# Nanobody changes against bacterial cytochrome c oxidase subunit II

The target was bacterial cytochrome c oxidase subunit II.

Target sequence: MKRRAFLALLVASAAWADEPAPRVIPISARKFEFSPAELELKLGEPVVLELTTEDVHMGFDAPALGLHADILPGRVARVPFTPDKPGSFEFACDVFCGSGHEEMSGVIKVRS

Starting nanobody, numbered sequentially along the chain: EVQLVESGGGLVQAGGSLRLSCVASGIINDDNIIAWYRQPPGNERDWVATITGSETFYADSVKGRFTVSRDNAKNTLYLQMNSLEPEDTATYYCWDKPSRIWGQGTLVTVSS

In silico complex, binder last:
Amino acid sequence: MKRRAFLALLVASAAWADEPAPRVIPISARKFEFSPAELELKLGEPVVLELTTEDVHMGFDAPALGLHADILPGRVARVPFTPDKPGSFEFACDVFCGSGHEEMSGVIKVRS
Amino acid sequence: EVQLVESGGGLVQAGGSLRLSCVASGIINDDNIIAWYRQPPGNERDWVATITGSETFYADSVKGRFTVSRDNAKNTLYLQMNSLEPEDTATYYCWDKPSRIWGQGTLVTVSS
């Protein structure tokens, strides 16, 4: 009974010790830009985007990657994601934030 | 499909109060993000307040004076405006994020 429990514990510990924590990428939004506006990621690299706004209700939409979040003052929006295809993928603010709204965008580059 | 109709605007003296209503027709989920915006004469639309679920968020210029609320049984969003100032003079709009639909607006004029 204890030998089976010890064996299972050792296998589980070894497997979990090899998994990396996701890379945390802070992105701040303000009228009318994201900072950073360009990200470089690796294919298969788990990340968490941590989105904040400095002024008003903003959005984050990267439709080719299936990513979406609302960014509200005083809150951190967390978007976990693991890139599964290489390329360049546009993201944009999808909440009206003023006259520069239509130009508020960035790029996620995923390299193999 | 959502349609939004604002009402409750009018002429009020500084220091007064008004309550605006935004009635939605169509299907609204509890997860809908609905916001109030305002457009002062000769200016762009500015964000005022957002309600998502039971949480509320406000622009600094209205915090403490304005309160947003929702009555899901009536498909209605409210904006309670207290301690009105002449700078609050604007056309007020509600906006539904999933549909990206604006209402027609309701004019609030605050006289000194």
């Amino acid at each position: 009974m204890k030998r089976r429990a010890f064996l299972a514990l050792l296998v589980a510990s070894a497997a979990w010790a090899d998994e990396p924590a996701p890379r945390v990428i802070p992105i701040s939004a303000r009228k009318f830009e994201f900072s950073p506006a360009e990200l470089e990621l690796k294919l298969g690299e788990p990340v968490v985007l941590e989105l904040t706004t400095e002024d008003v209700h903003m959005g984050f939409d990267a439709p080719a990657l299936g990513l979406h979040a609302d960014i509200l003052p005083g809150r951190v929006a967390r978007v976990p994601f693991t890139p599964d295809k290489p390329g360049s993928f546009e993201f944009a603010c999808d909440v009206f934030c003023g006259s520069g709204h239509e130009e508020m965008s960035g790029v996620i580059k995923v390299r193999s | 499909e959502v349609q939004l109709v604002e009402s409750g605007g009018g002429l009020v003296q500084a220091g007064g109060s008004l309550r605006l209503s935004c009635v939605a027709s169509g299907i609204i989920n509890d997860d809908n993000i609905i916001a109030w915006y305002r457009q002062p004469p000769g200016n762009e639309r500015d964000w005022v307040a957002t309600i998502t679920g039971s949480e509320t968020f406000y622009a600094d210029s209205v915090k403490g004076r304005f309160t947003v609320s929702r009555d899901n049984a009536k498909n209605t969003l409210y904006l309670q405006m207290n301690s009105l100032e002449p700078e609050d003079t604007a056309t007020y709009y509600c906006w539904d994020k999933p549909s990206r639909i604006w209402g027609q607006g309701t004019l609030v004029t605050v006289s000194s």

All structures and binding effects described here were computed, and none was measured.

## I33Y and F57D

In the starting binder, I33 in CDR1 rested against target D70, and F57 in CDR2 lay against target L72 and R75. Together, I33Y and F57D were predicted to make it bind much worse. The mutant had no reliable pose, so its contacts could not explain the loss, and neither change could be blamed alone.

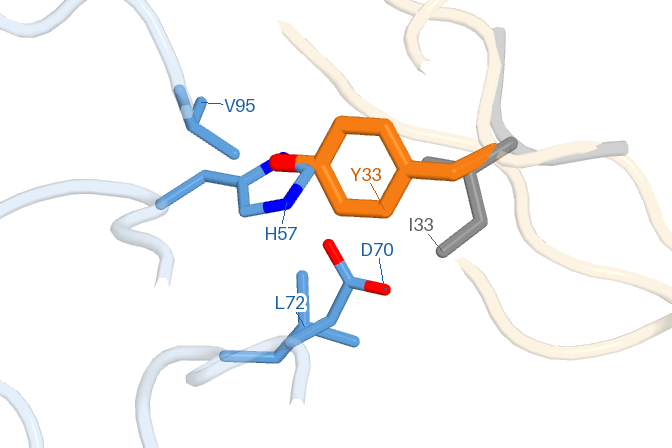
I33Y, overlaid on the earlier design's pose near target H57, D70, L72 and V95, with the old side chain gray, the new one orange and target residues blue. Each close-up shows one of several predicted models, with close polar atoms joined by dashes; some don't hold up in repeat predictions, and the text doesn't count them.

## F57Y

F57Y added a hydroxyl to the binder ring lying against target L72 and R75. It left predicted affinity about unchanged and was not kept. Tyrosine preserved that packing and hydrogen-bonded to R75, while binder E44 lost its packing against target S99. The extra bond apparently added little to what the ring already provided.

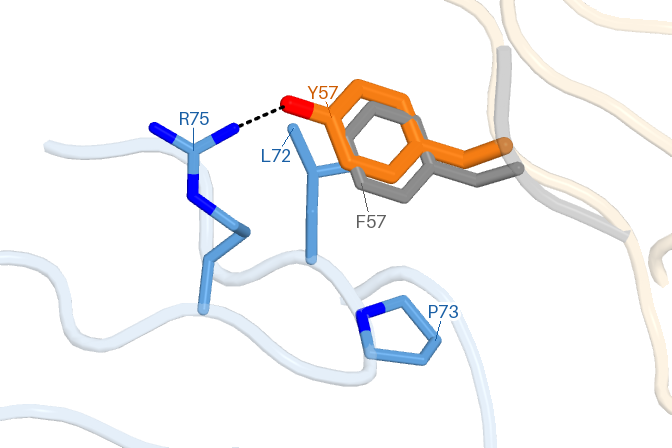
F57Y with target L72, P73 and R75.

## K97Y

Binder K97 in CDR3 touched target D70 and V95 and formed salt bridges with target D70 and D94. For predicted binding, K97Y was severely detrimental. No dependable pose emerged, but the likely problem was removing a positive charge from between two carboxylates.

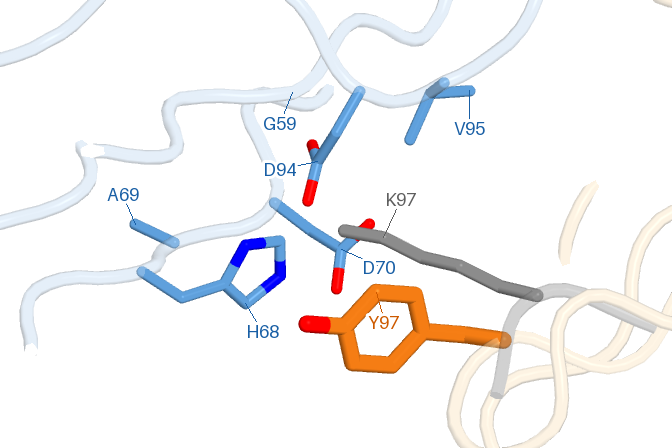
K97Y with target H68, D70, D94 and V95.

## K97R and R100E

This mutant changed the same bridging lysine along with binder R100, a CDR3 residue with no steady target contact. With K97R and R100E in the binder, predicted affinity rose, making this the best design so far.

R97 kept the salt bridges to target D70 and D94 and packed against target H68 and D70. Arginine's broad, charged tip may span those acids better than lysine's. E100 sat near the like-charged D94, which did not look helpful, but the two changes were never separated.

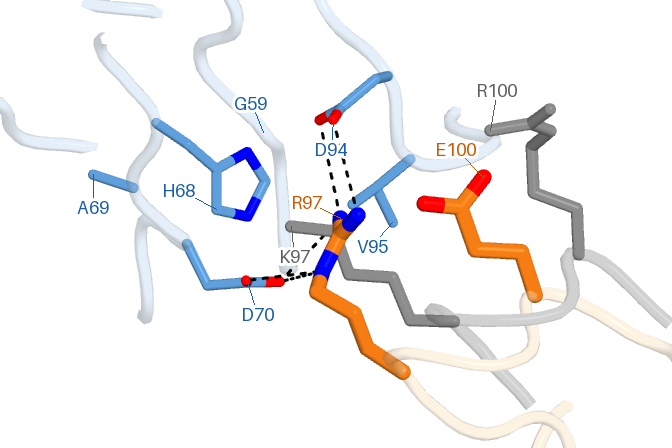
K97R and R100E with target H68, D70, D94 and V95.

## I33G and F57T

I33G removed the binder side chain resting on target D70, and F57T replaced the ring on target L72 and R75. Predicted binding went down sharply relative to the best design so far.

G33 hydrogen-bonded to D70 through its backbone, and T57 touched L72 and bonded to the backbone of target P73. Further hydrogen bonds appeared elsewhere, while binder R45 lost contact with target F96. The new polar contacts probably could not replace the lost hydrophobic bulk.

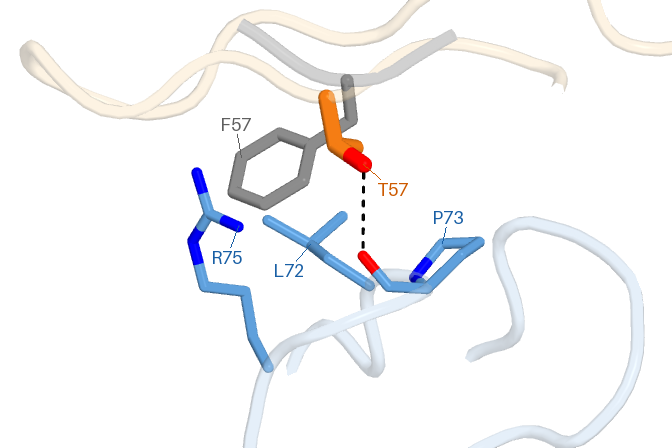
F57T with target L72, P73 and R75.

## I33R and R97D

Binder I33 and R97 both touched target D70, and R97 also paired with target D94. I33R with R97D was predicted to make the nanobody bind far worse. Its placement was too uncertain to read contacts from. An aspartate facing those acids would plausibly be repelled, though I33R may also have contributed.

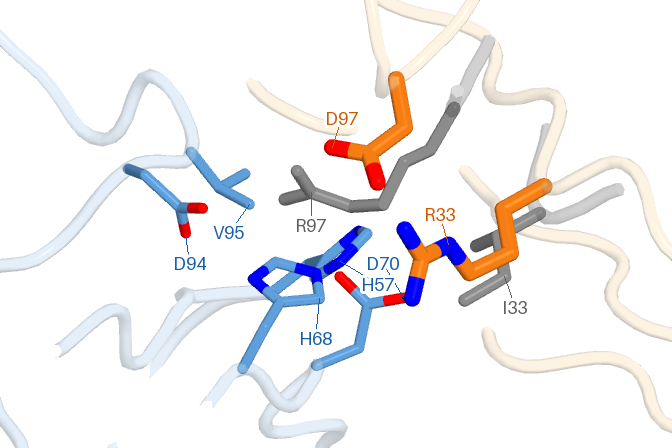
I33R and R97D with target H57, H68, D70, D94 and V95.

## I33D

On its own, I33D put an acid where the binder's isoleucine had packed against target D70. It lowered predicted affinity steeply. D33 ended up close to D70, probably trading a snug contact for charge repulsion. A new contact between binder R97 and target V95 did not compensate.

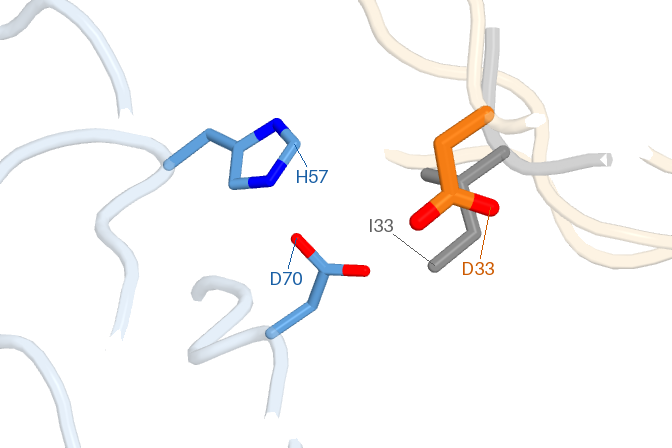
I33D with target H57 and D70.

## I33L

I33L swapped the binder side chain on target D70 for its isomer. For predicted binding it was roughly neutral, so isoleucine stayed. L33 packed against both D70 and target H57, suggesting that a medium-sized aliphatic group mattered more than its exact branching.

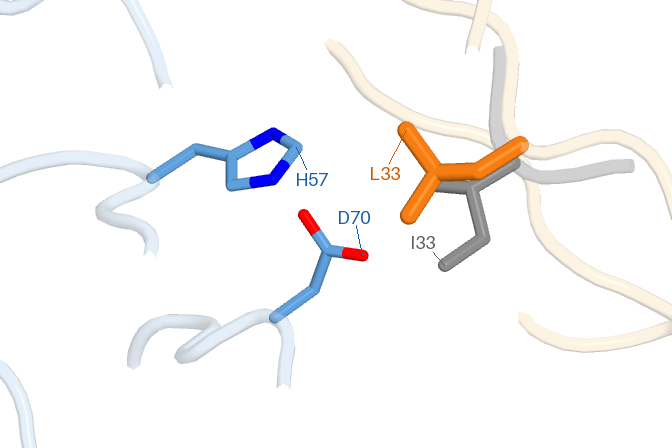
I33L with target H57 and D70.

## I33N and F57E

This mutant replaced binder I33, on target D70, and binder F57, on target L72 and R75. When I33N and F57E went in, modelled affinity fell a long way, and no convincing pose was found. Glutamate could in principle pair with R75, but losing both hydrophobic side chains may have outweighed any such attraction.

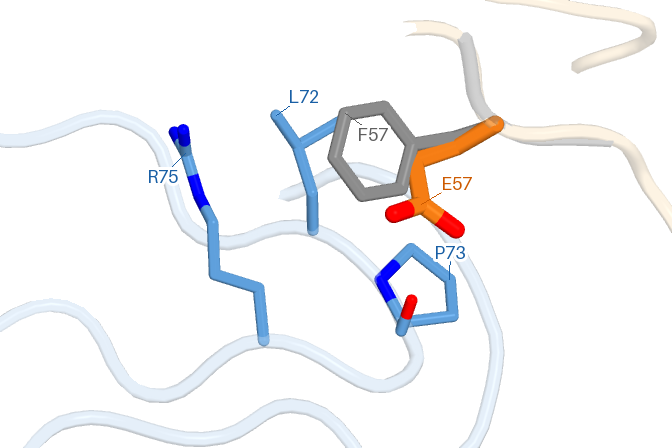
F57E, overlaid on the earlier design's pose, with target L72, P73 and R75.

## D31G

Binder D31 in CDR1 had no lasting contact with the target. With D31G, predicted binding stayed about where it was, and the change was dropped. G31 made no steady contact either, and a new hydrogen bond from binder R97 to the backbone of target D94 brought no clear benefit.

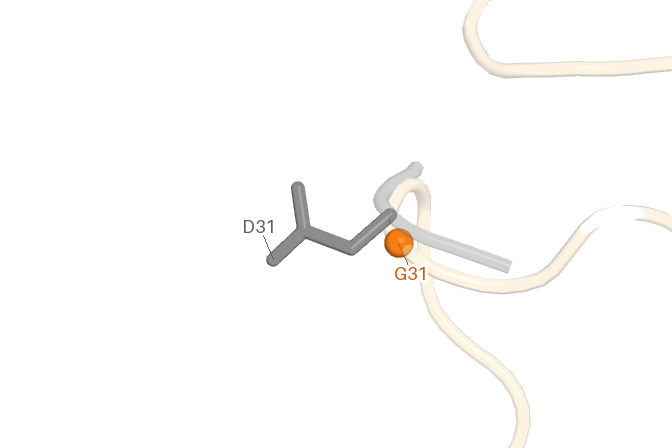
D31G, with no target residue close enough to be drawn.

## R97E and E100Q

Binder R97 bridged target D70 and D94, while binder E100 sat near D94. R97E and E100Q together were predicted to make binding much weaker.

E97 hydrogen-bonded to target H68 and still touched D70, but now faced both acids with a negative charge. Q100 bonded to the D94 backbone. The charge reversal was the likelier cause, since every mutant lacking a basic residue at 97 fared badly.

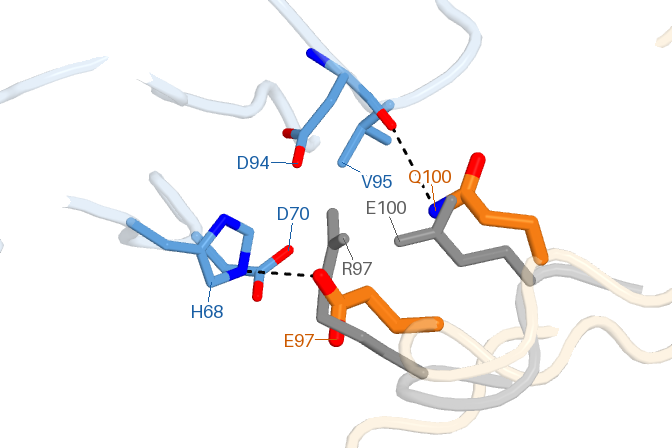
R97E and E100Q with target H68, D70, D94 and V95.

## T52D

Binder T52 in CDR2 only grazed target L72 and R75. T52D raised predicted affinity and was carried forward into the best design so far. D52 formed a salt bridge with R75, a residue that binder E55 also engaged. This probably worked because it added a complementary charge at an underused position while leaving the F57 ring in place.

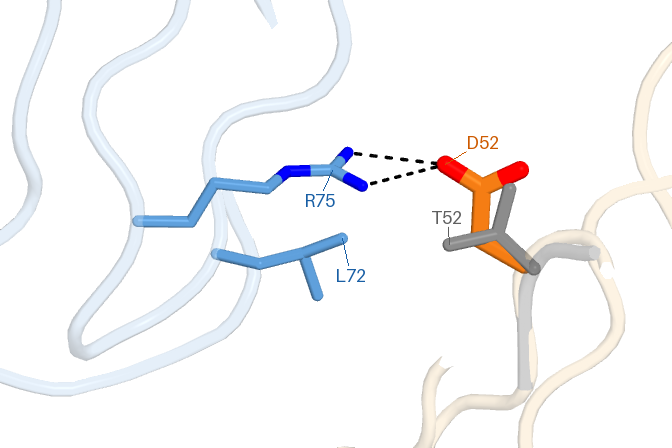
T52D with target L72 and R75.

## T50I

Binder T50 in CDR2 hydrogen-bonded to target H57 and packed against H57 and target L72. For computed binding, T50I was strongly detrimental, and the mutant could not be placed with confidence. Isoleucine lacks the hydroxyl and is larger, so a lost bond, crowding or both could have been responsible.

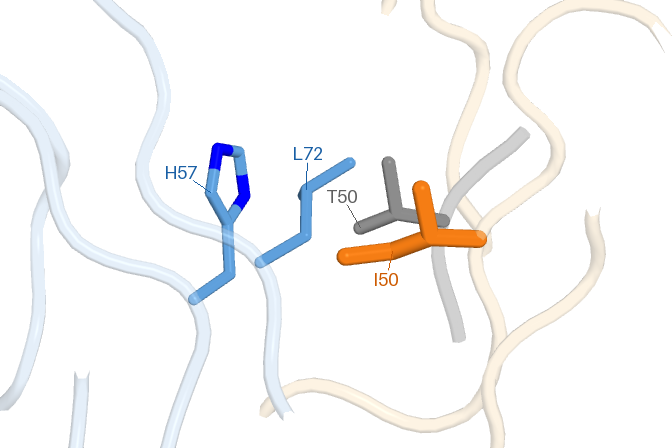
T50I with target H57 and L72.

## N32R

Binder N32 in CDR1 made no consistent target contact. When N32R went into the binder, predicted affinity rose, and this mutant became the best design so far.

R32 made no consistent contact either, although binder R97 shifted its packing from target H68 to V95. The contacts did not really explain the gain. An effect on loop shape or a longer-range attraction to the target's acids was possible.

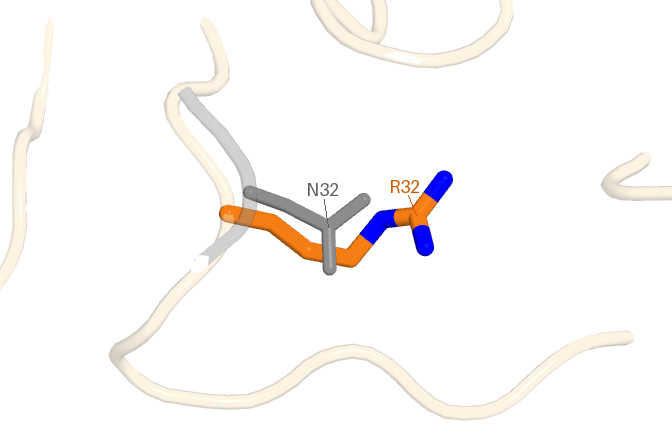
N32R, with no target residue near enough to show.

## I33Q

I33Q put an amide in place of the binder isoleucine resting on target D70. Predicted binding went down. Q33 still packed on D70 and hydrogen-bonded to both it and target H57. Those bonds may not have repaid the cost of stripping water from a polar side chain.

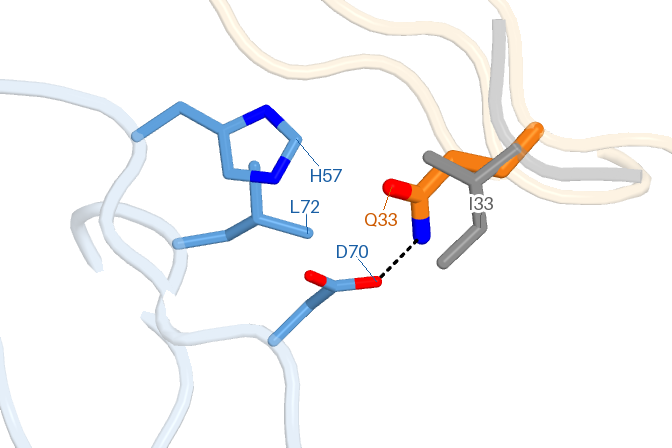
I33Q with target H57, D70 and L72.

## T50G and F57Y

Binder T50 bonded to target H57 and touched target L72, while binder F57 lay on L72 and target R75. T50G with F57Y was predicted to make the nanobody bind worse.

G50 had no steady contact, Y57 again packed and hydrogen-bonded to R75, and binder D46 gained a salt bridge to target K31. Because F57Y alone had been neutral in an earlier background, losing the threonine was the more likely cause.

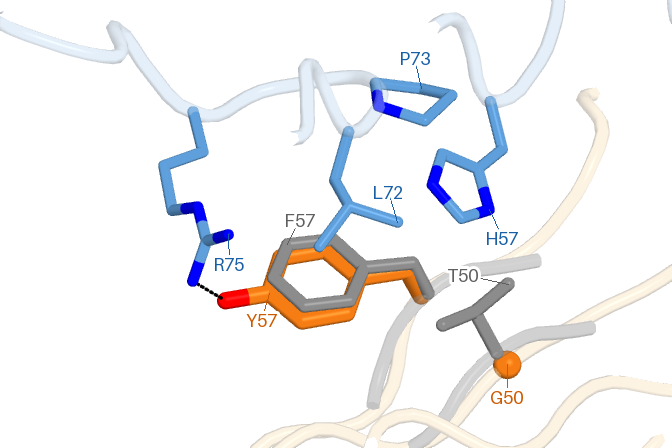
T50G and F57Y with target H57, L72, P73 and R75.

## The final design and what this target wants

The best design overall carried N32R, T52D, K97R and R100E. It had a confidently modelled interface and was predicted to bind far better than the starting nanobody.

Final sequence: EVQLVESGGGLVQAGGSLRLSCVASGIINDDRIIAWYRQPPGNERDWVATIDGSETFYADSVKGRFTVSRDNAKNTLYLQMNSLEPEDTATYYCWDRPSEIWGQGTLVTVSS

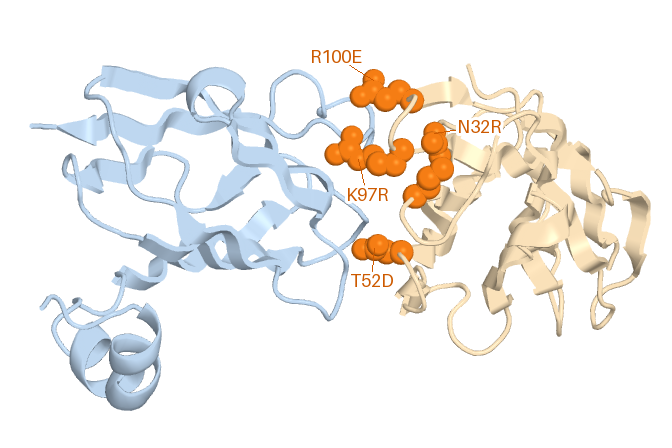
The whole final complex, with the target pale blue, the binder pale orange and the side chains that differ from the start as orange spheres.

The predictions favored matching the target's charges. That meant a basic residue at binder 97 between target D70 and D94, with arginine preferred in combination with E100, and an acid at binder 52 joining E55 against target R75. Arginine at binder 32 was also favored, for unclear reasons.

For packing, they favored isoleucine or leucine at binder 33, threonine at 50 against target H57, and phenylalanine or tyrosine at 57, although nonaromatic residues there were only tried alongside changes at 33. The rest of the interface was never varied: binder W47 on target V56, H57 and P73, binder W95 on target V95, binder R45 on target F96, and binder E44 on target G98 and S99.

The predictions argued against acids facing target D70 and D94, against replacing binder T50 with isoleucine or glycine, and against trading hydrophobic packing for extra hydrogen bonds.